Designing a minibinder against a bacterial nitroreductase family protein

Target, a nitroreductase family protein: MAPLVLVFLADLSRIERLGQAQGRDPVGLHYLDTFLMGVIDAALAAQNAVVAAEAMGLGTVYVGGMRNQPEEVAKVLGTPPNVFPVFGLVVGRPDPAKPAAIKPRLPQSAVLHREQYQVPADQSQEIGDYNEALRQFMRTHGMREVDWSAQVVERLGSPEALTGRHRLYEALRNAGFRYTDIDSSTEG

Starting binder: MLNFENVTVNVVENSDDDIKITFGDIDLPKSDTDPETRKKTFRKLMKVLRDSGGDDDDDDLEDLFLL

Co-folded model of the target and the binder:
Amino acid sequence: MAPLVLVFLADLSRIERLGQAQGRDPVGLHYLDTFLMGVIDAALAAQNAVVAAEAMGLGTVYVGGMRNQPEEVAKVLGTPPNVFPVFGLVVGRPDPAKPAAIKPRLPQSAVLHREQYQVPADQSQEIGDYNEALRQFMRTHGMREVDWSAQVVERLGSPEALTGRHRLYEALRNAGFRYTDIDSSTEG
Amino acid sequence: MLNFENVTVNVVENSDDDIKITFGDIDLPKSDTDPETRKKTFRKLMKVLRDSGGDDDDDDLEDLFLL
């Protein structure tokens, strides 16, 4: 049982209220970059919380499912317009019967580029090695074995596979995030 | 020091456990909210998350933790 859930909210409502108090309209709120800033702030704050929790001997896990039905999350929390649930972080005392394990990561050669981004001509060996490393991890932990490479593509293979996240822009609009360049029918 | 101007954190608690976390300038002291209100909000949130998965098998729960 996880006793604490932190819901991280991209919150532009504070700036909106400050603008109104100053008799100004912060028009930048109507551009997508401002939502991106809220998402980045949430991720940085959450990772800071993870480091602090782990230093205290607590366990954490991120919850992206906050974005599956974000309007319903907003109703539960009572958030005003211009506030959007980005993800959650569950914090609790670790279960000694289920010790934490380190998932294999993609090799450094696949994720680190120097100076310029380098598109690989053939990455099949690295992908195959990673698939096998993950299968071994899954076997060791009693998990369903799948090739990582097939699974990540399948997760993006249909709108249904996105578990409601294909509606992100609609959900943002329902929360009051309206963007001038995106919402207009202007042809370039 | 990180600047958290564009983020707010909603705390939802299931139990009376006193988990205190400090990160950045945020300090989460012991809650003084009504325990039944905390449990009700937690149950509502969990229901929303589970209903978004569709069915109860383990693969659907894995989707909840996918960022």
């Amino acid at each position: 049982m996880a006793p604490l859930v932190l819901v991280f909210l991209a919150d532009l409502s504070r700036i909106e209220r400050l603008g109104q108090a100053q008799g100004r309209d912060p028009v930048g709120l109507h551009y997508l970059d401002t939502f991106l800033m809220g998402v980045i702030d949430a991720a940085l704050a959450a990772q800071n919380a993870v480091v602090a929790a782990e230093a205290m001997g607590l366990g954490t896990v991120y919850v992206g499912g906050m974005r599956n039905q974000p309007e319903e999350v907003a109703k539960v929390l009572g958030t005003p317009p211009n506030v959007f649930p980005v993800f959650g972080l569950v914090v609790g005392r670790p279960d000694p019967a289920k010790p934490a394990a380190i998932k294999p990561r993609l090799p450094q050669s696949a994720v680190l580029h120097r100076e310029q981004y380098q598109v690989p001509a053939d990455q099949s060996q690295e992908i195959g090695d990673y698939n096998e490393a993950l299968r071994q991890f899954m076997r060791t932990h009693g998990m369903r074995e799948v090739d990582w490479s097939a699974q990540v593509v399948e997760r993006l293979g249909s709108p249904e596979a996105l578990t409601g996240r294909h509606r992100l822009y609609e959900a943002l609009r329902n929360a009051g995030f309206r963007y001038t360049d995106i919402d207009s029918s202007t042809e370039g | 020091m990180l600047n958290f101007e564009n983020v707010t954190v909603n705390v939802v608690e299931n139990s009376d456990d006193d988990i205190k976390i400090t990160f950045g300038d945020i300090d989460l002291p012991k809650s003084d909210t009504d325990p039944e209100t905390r449990k009700k909000t937690f149950r509502k949130l969990m229901k929303v998350l589970r209903d978004s998965g569709g069915d109860d098998d383990d693969d659907d729960l894995e989707d909840l933790f996918l960022l």

All structures and binding outcomes here are computed predictions, not measurements.

1. Is the E5->P variant a poorer binder than the starting design? Prediction: No, it binds better and becomes the current lead. This loop position keeps its backbone hydrogen bond to target R14, while neighbouring binder F4 gains contact with target D41. Proline may help by stiffening the loop.

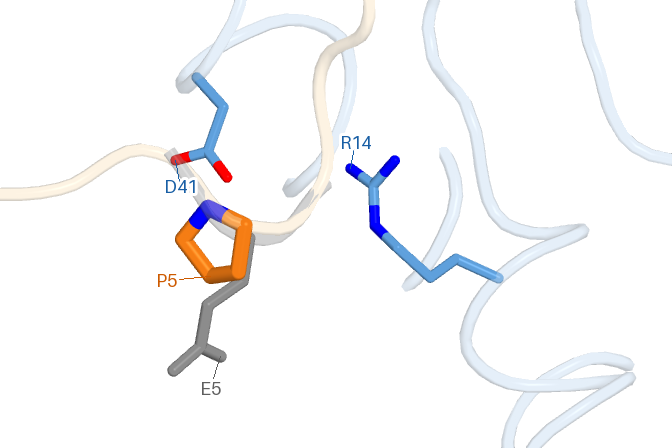
E5->P near target R14 and D41, with the old side chain gray, the new one orange and target residues blue. Throughout, dashed lines are the polar contacts of just the one model drawn; only those that persist from model to model count as bonds in the text.

2. Where does the F23->L variant land relative to the current lead? Prediction: Above it, so it takes over. In the binder's second strand, leucine keeps phenylalanine's contacts with target A49, A53 and V91 but gives up L6 and A52. A smaller, flexible side chain may fit this nonpolar patch more comfortably.

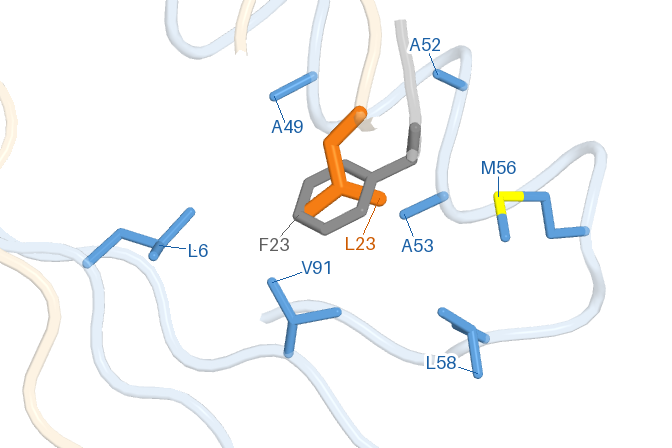
F23->L among target L6, A49, A52, A53 and V91.

3. Would one anticipate the variant with N6->F, N10->V and L28->I to bind less well than the current lead? Prediction: No, better binding is anticipated, and all three are carried forward. Loop position 6 trades a side-chain hydrogen bond to target D41 for packing against I15 and T34, keeping its backbone bonds. Binder V10 retains the old contacts, and I28 remains peripheral. The ring's added burial is a plausible cause, though no mutation is tested alone.

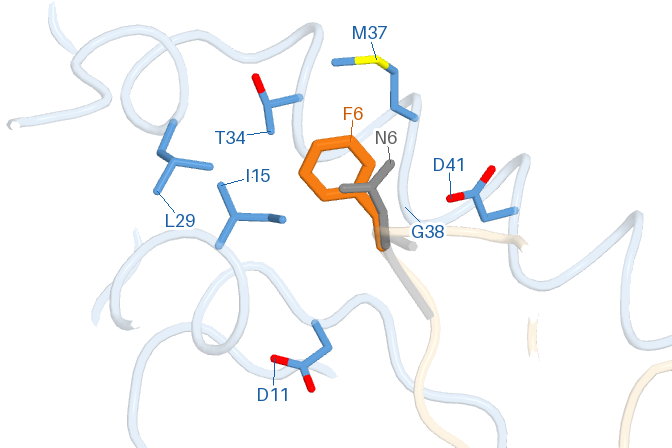
N6->F near target D11, I15, T34, M37 and D41.

4. Do G54->A, F65->P and L67->M together strengthen binding? Prediction: No, it stays about the same, and the lead stands. Binder A54 now touches target G65. The binder's tail shifts: position 65 leaves the pocket around target W148 for D95 and K98, and position 67 swaps hydrogen bonds with R67 and R165 for one with R93. The new contacts may offset the losses.

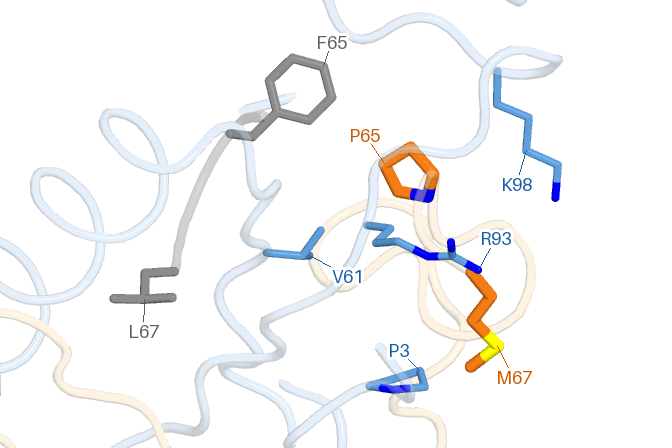
F65->P and L67->M near target R93 and K98, with the old binder laid onto the new pose.

5. Is the combined effect of T22->M, D58->Q and E62->Q on affinity enhancing, neutral or detrimental? Prediction: Neutral, so none is kept. Binder position 22 only grazes target M56 either way. Uncharged Q58 loses the salt bridge to target R144, while Q62 gains a backbone hydrogen bond to R155. The salt bridge appears dispensable.

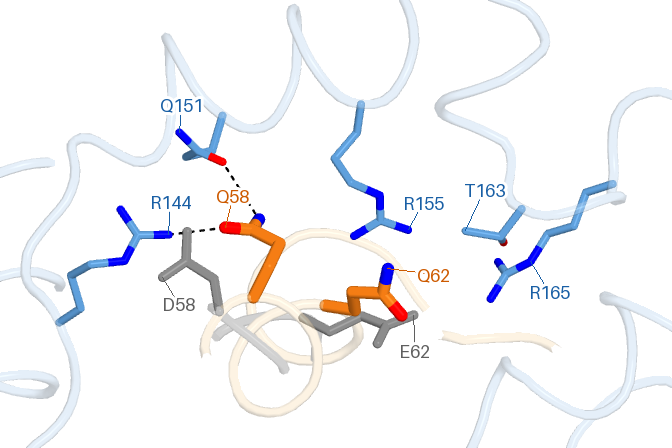
D58->Q and E62->Q near target R144, R155 and R165.

6. Is it correct that the variant with V10->G, L23->F and L61->I outperforms the current lead? Prediction: Incorrect; it underperforms and is dropped. Glycine keeps the backbone pairing with target V7 but loses contact with L77, and it generally destabilizes strands. Binder I61 loses target M143. Restoring F23 undoes an earlier gain, so it may contribute despite touching more of the target.

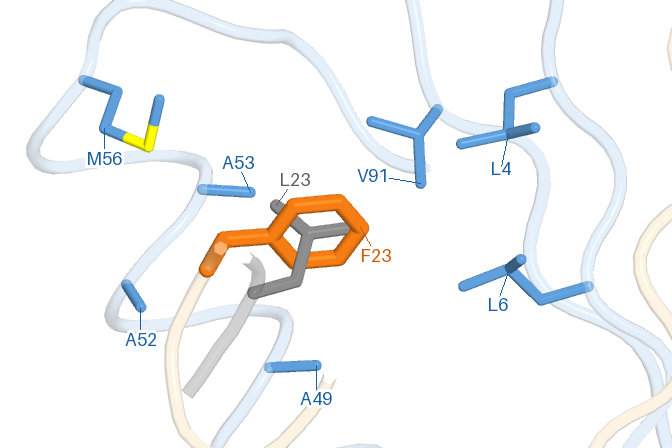
L23->F among target L4, L6, A49, A52, A53 and V91.

7. Is the variant with V7->T, D63->N and F65->H a poorer binder than the current lead? Prediction: No, an equivalent one, and the lead stays. In the binder's first strand, threonine preserves valine's branched shape and packing against target D41 and A42, adding a hydrogen bond to the L9 backbone. Binder N63 and H65 settle by target D95, again suggesting that the tail has alternative resting places.

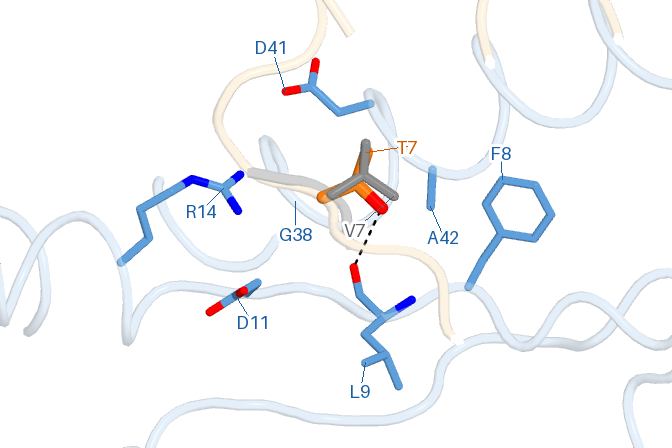
V7->T near target L9, R14, D41 and A42.

8. Where does the S52->G variant land relative to the current lead? Prediction: On par, so serine stays. This position in the binder's first helix exchanges packing against target N68 and Q69 for a backbone hydrogen bond to N68, apparently an even trade.

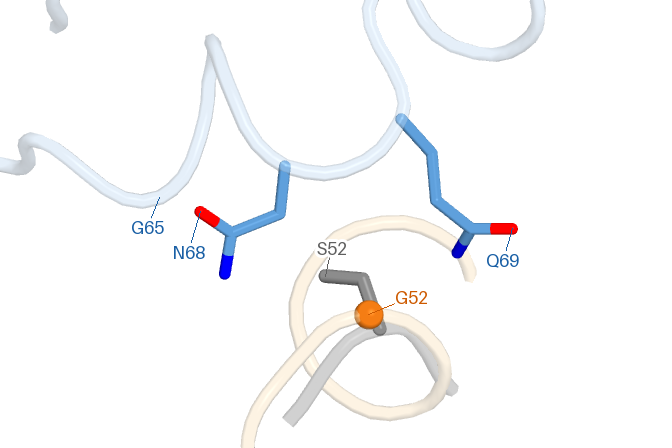
S52->G beside target G65, N68 and Q69.

9. Would one anticipate the L66->I variant to bind less well than the current lead? Prediction: No, comparable binding is anticipated, and leucine is retained. This tail residue moves from target L156 to R155 and makes a backbone hydrogen bond to R165. Its exact shape seems to matter little.

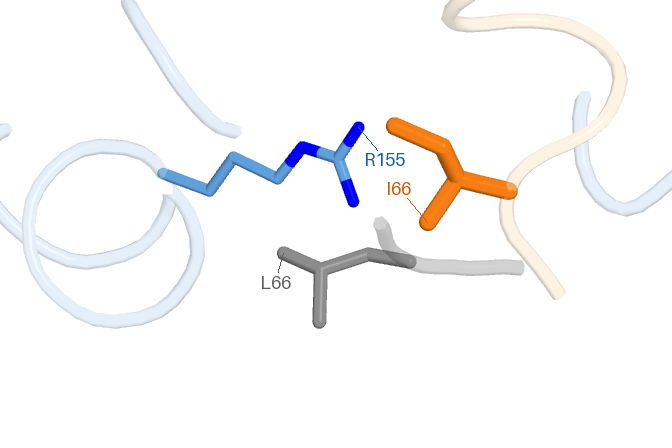
L66->I near target R155, with the old binder laid onto the new pose.

10. Does F4->Y strengthen binding? Prediction: No, it stays about the same, leaving the lead unchanged. Both rings lie against target helix residues D41, L44 and A45. A new backbone hydrogen bond to target R14 brings no evident benefit.

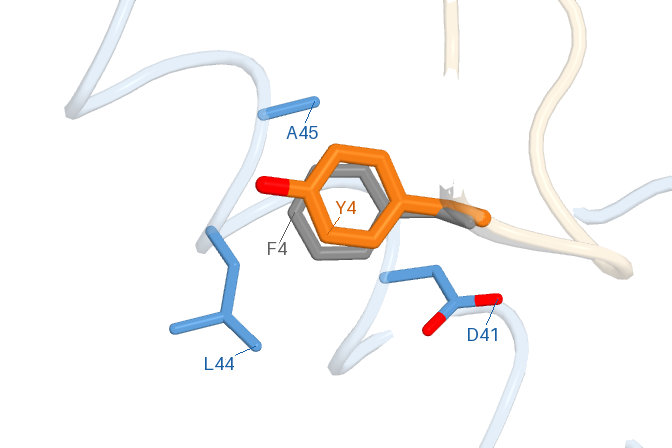
F4->Y against target D41, L44 and A45.

11. How would one classify the joint effect of F4->M, I19->V and E62->L on affinity? Prediction: Neutral, and they are not adopted. Methionine covers the same target residues as the ring, suggesting that position 4 need not be aromatic. Binder V19 keeps target L4 but loses M1, while L62 rests against R155.

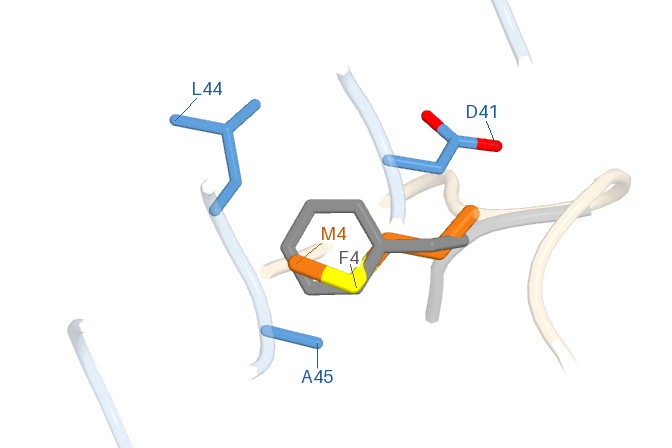
F4->M against target D41, L44 and A45.

12. Is it correct that the variant with F4->V, D25->S and D63->V outperforms the current lead? Prediction: Incorrect; it binds less well and is set aside. Valine at position 4 no longer reaches target L44 or A45. Binder S25 still hydrogen-bonds to target N48, and position 63 remains marginal. The shorter reach at position 4 is a likely, though unisolated, cause.

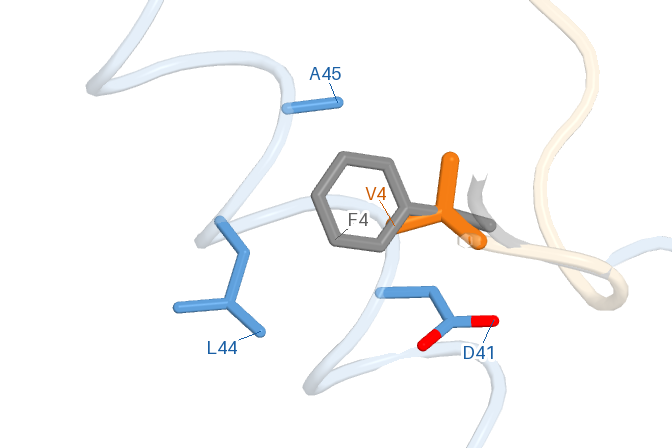
F4->V beside target D41, L44 and A45.

13. Is the F65->Y variant a poorer binder than the current lead? Prediction: No, an equivalent one, so F65 remains. Phenylalanine in the binder's second helix sits among target M138, V146, W148, Q151 and V152, whereas tyrosine finds no stable contact. That pocket apparently contributes less than its appearance suggests.

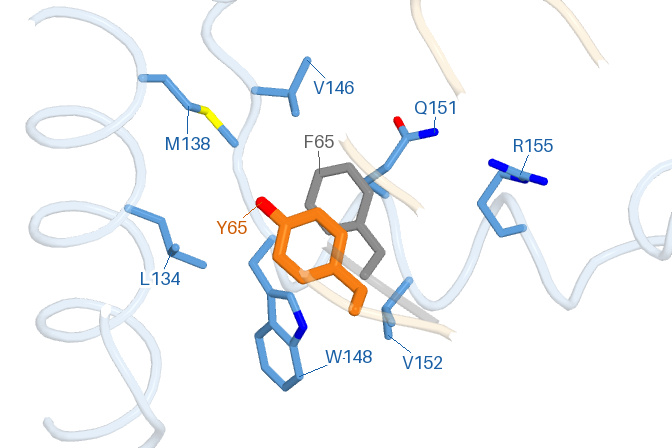
F65->Y with target M138, V146, W148, Q151 and V152.

14. Where does the V12->W variant land relative to the current lead? Prediction: Below it, so valine stays. Tryptophan keeps the backbone pairing with target V5 and adds packing against V7 and L77, but binder L45 loses target V73. The bulky ring may crowd the junction between the binder's first strand and first helix.

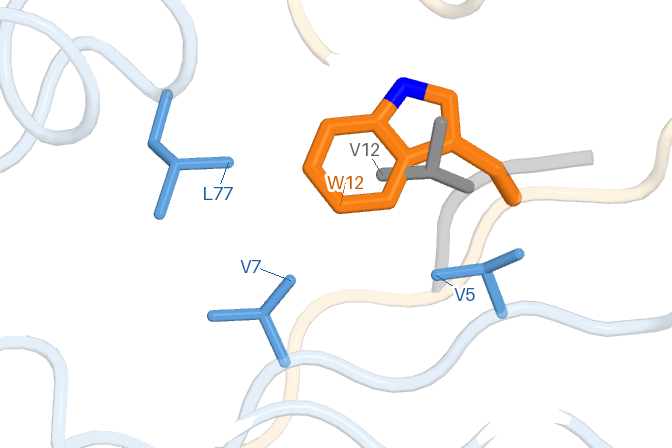
V12->W near target V5, V7 and L77.

15. Would one anticipate the variant with L23->T, D25->F and F65->M to bind less well than the current lead? Prediction: Yes, much weaker binding is anticipated, and it is discarded. Threonine abandons target A49, A53, M56 and V91 for N48 and A52. Binder F25 replaces a hydrogen bond to target N48 with packing on A45, and M65 makes no lasting contact. Since vacating position 65's pocket is tolerated elsewhere, suspicion falls on positions 23 and 25.

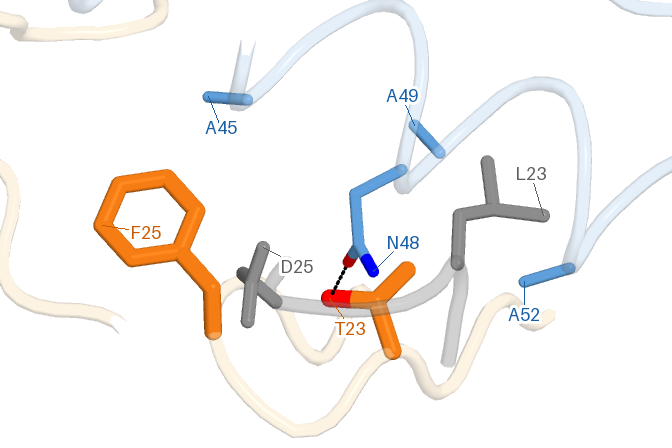
L23->T and D25->F near target A45, N48, A49 and A52, with the old binder laid onto the new pose.

16. Do F4->L, P5->D and L23->F together strengthen binding? Prediction: No, it gets weaker, and the lead holds. Binder L4 loses the ring's packing, though it and D5 make backbone hydrogen bonds to target R14. Binder F23 slides toward target A45, away from A53, M56 and V91. Two earlier gains are removed at once, so the blame may be shared.

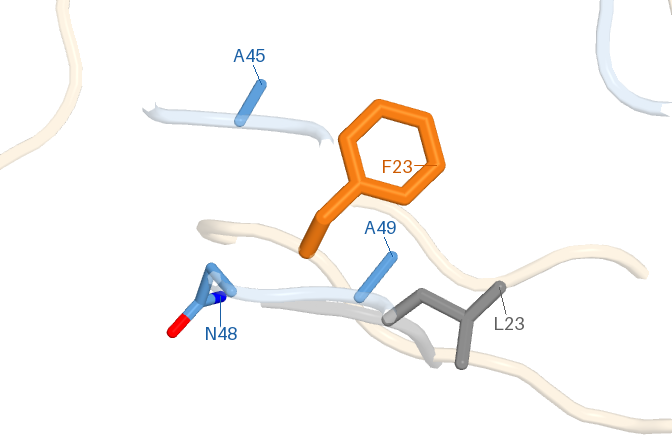
L23->F near target A45, N48 and A49, with the old binder laid onto the new pose.

17. Is the combined effect of L49->N, G54->E and D63->E on affinity enhancing, neutral or detrimental? Prediction: Detrimental, so none is kept. In the binder's first helix, asparagine hydrogen-bonds to the backbone of target G65 and M66 but loses leucine's packing against V63 and M66. Binder L45 and S52 also lose contacts. Binder E54 finds no steady partner, and E63 forms a salt bridge with target K103. The polar gains probably cannot repay the lost nonpolar burial.

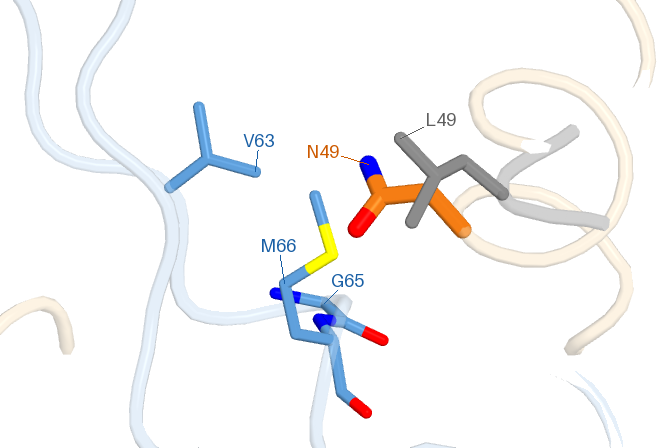
L49->N near target V63, G65 and M66.

18. Is it correct that the L61->V variant outperforms the current lead? Prediction: Incorrect; it is on par and is not adopted. Shortening this side chain in the binder's second helix leaves it only brushing target M143, suggesting that the original contact adds little.

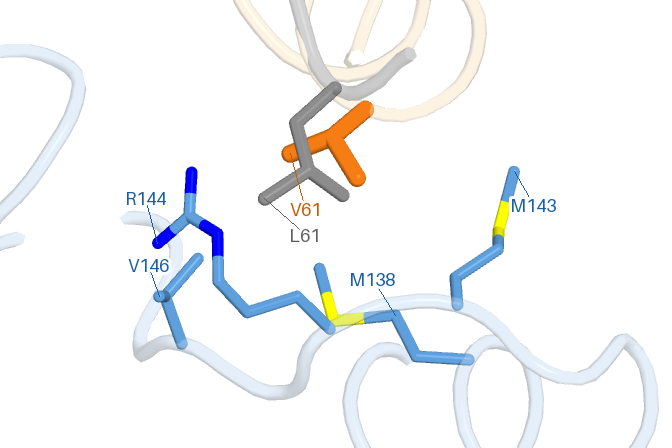
L61->V near target M138, M143, R144 and V146.

The best design carries E5->P, F23->L, N6->F, N10->V and L28->I, and is predicted to bind far better than the starting binder, with a confidently modelled interface.

Final binder: MLNFPFVTVVVVENSDDDIKITLGDIDIPKSDTDPETRKKTFRKLMKVLRDSGGDDDDDDLEDLFLL

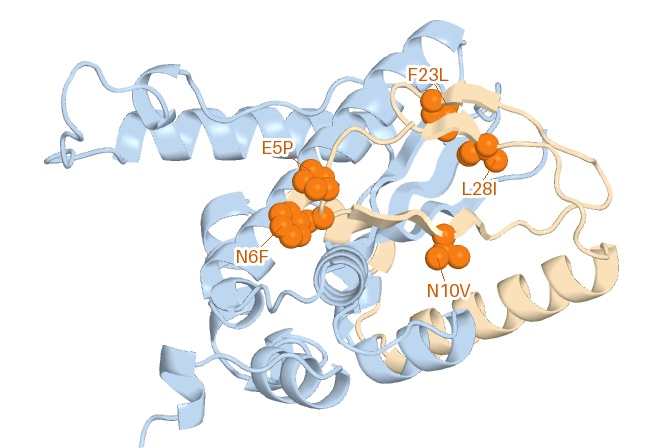
The final complex, with the target pale blue, the binder pale orange and side chains that differ from the start as orange spheres.

What does this target want from a binder? The predictions favor backbone pairing from binder positions 6, 8, 10 and 12 along target residues 5 to 11, with nonpolar side chains covering the nearby surfaces. The clearest preferences are proline at 5, leucine at 23 against target A49, A53, M56 and V91, and valine over tryptophan at 12. Combined mutations also point to an aromatic ring at 6 against target I15, T34 and M37, valine at 10, leucine at 49, and F, Y or M at 4 to reach target L44 and A45.

The predictions argue against extra bulk at 12 or 23 and, less directly, against glycine at 10, valine at 4 and polar residues at 23 or 49. The binder's C-terminal region tolerates many changes, and extra contacts alone are no guarantee of better predicted binding.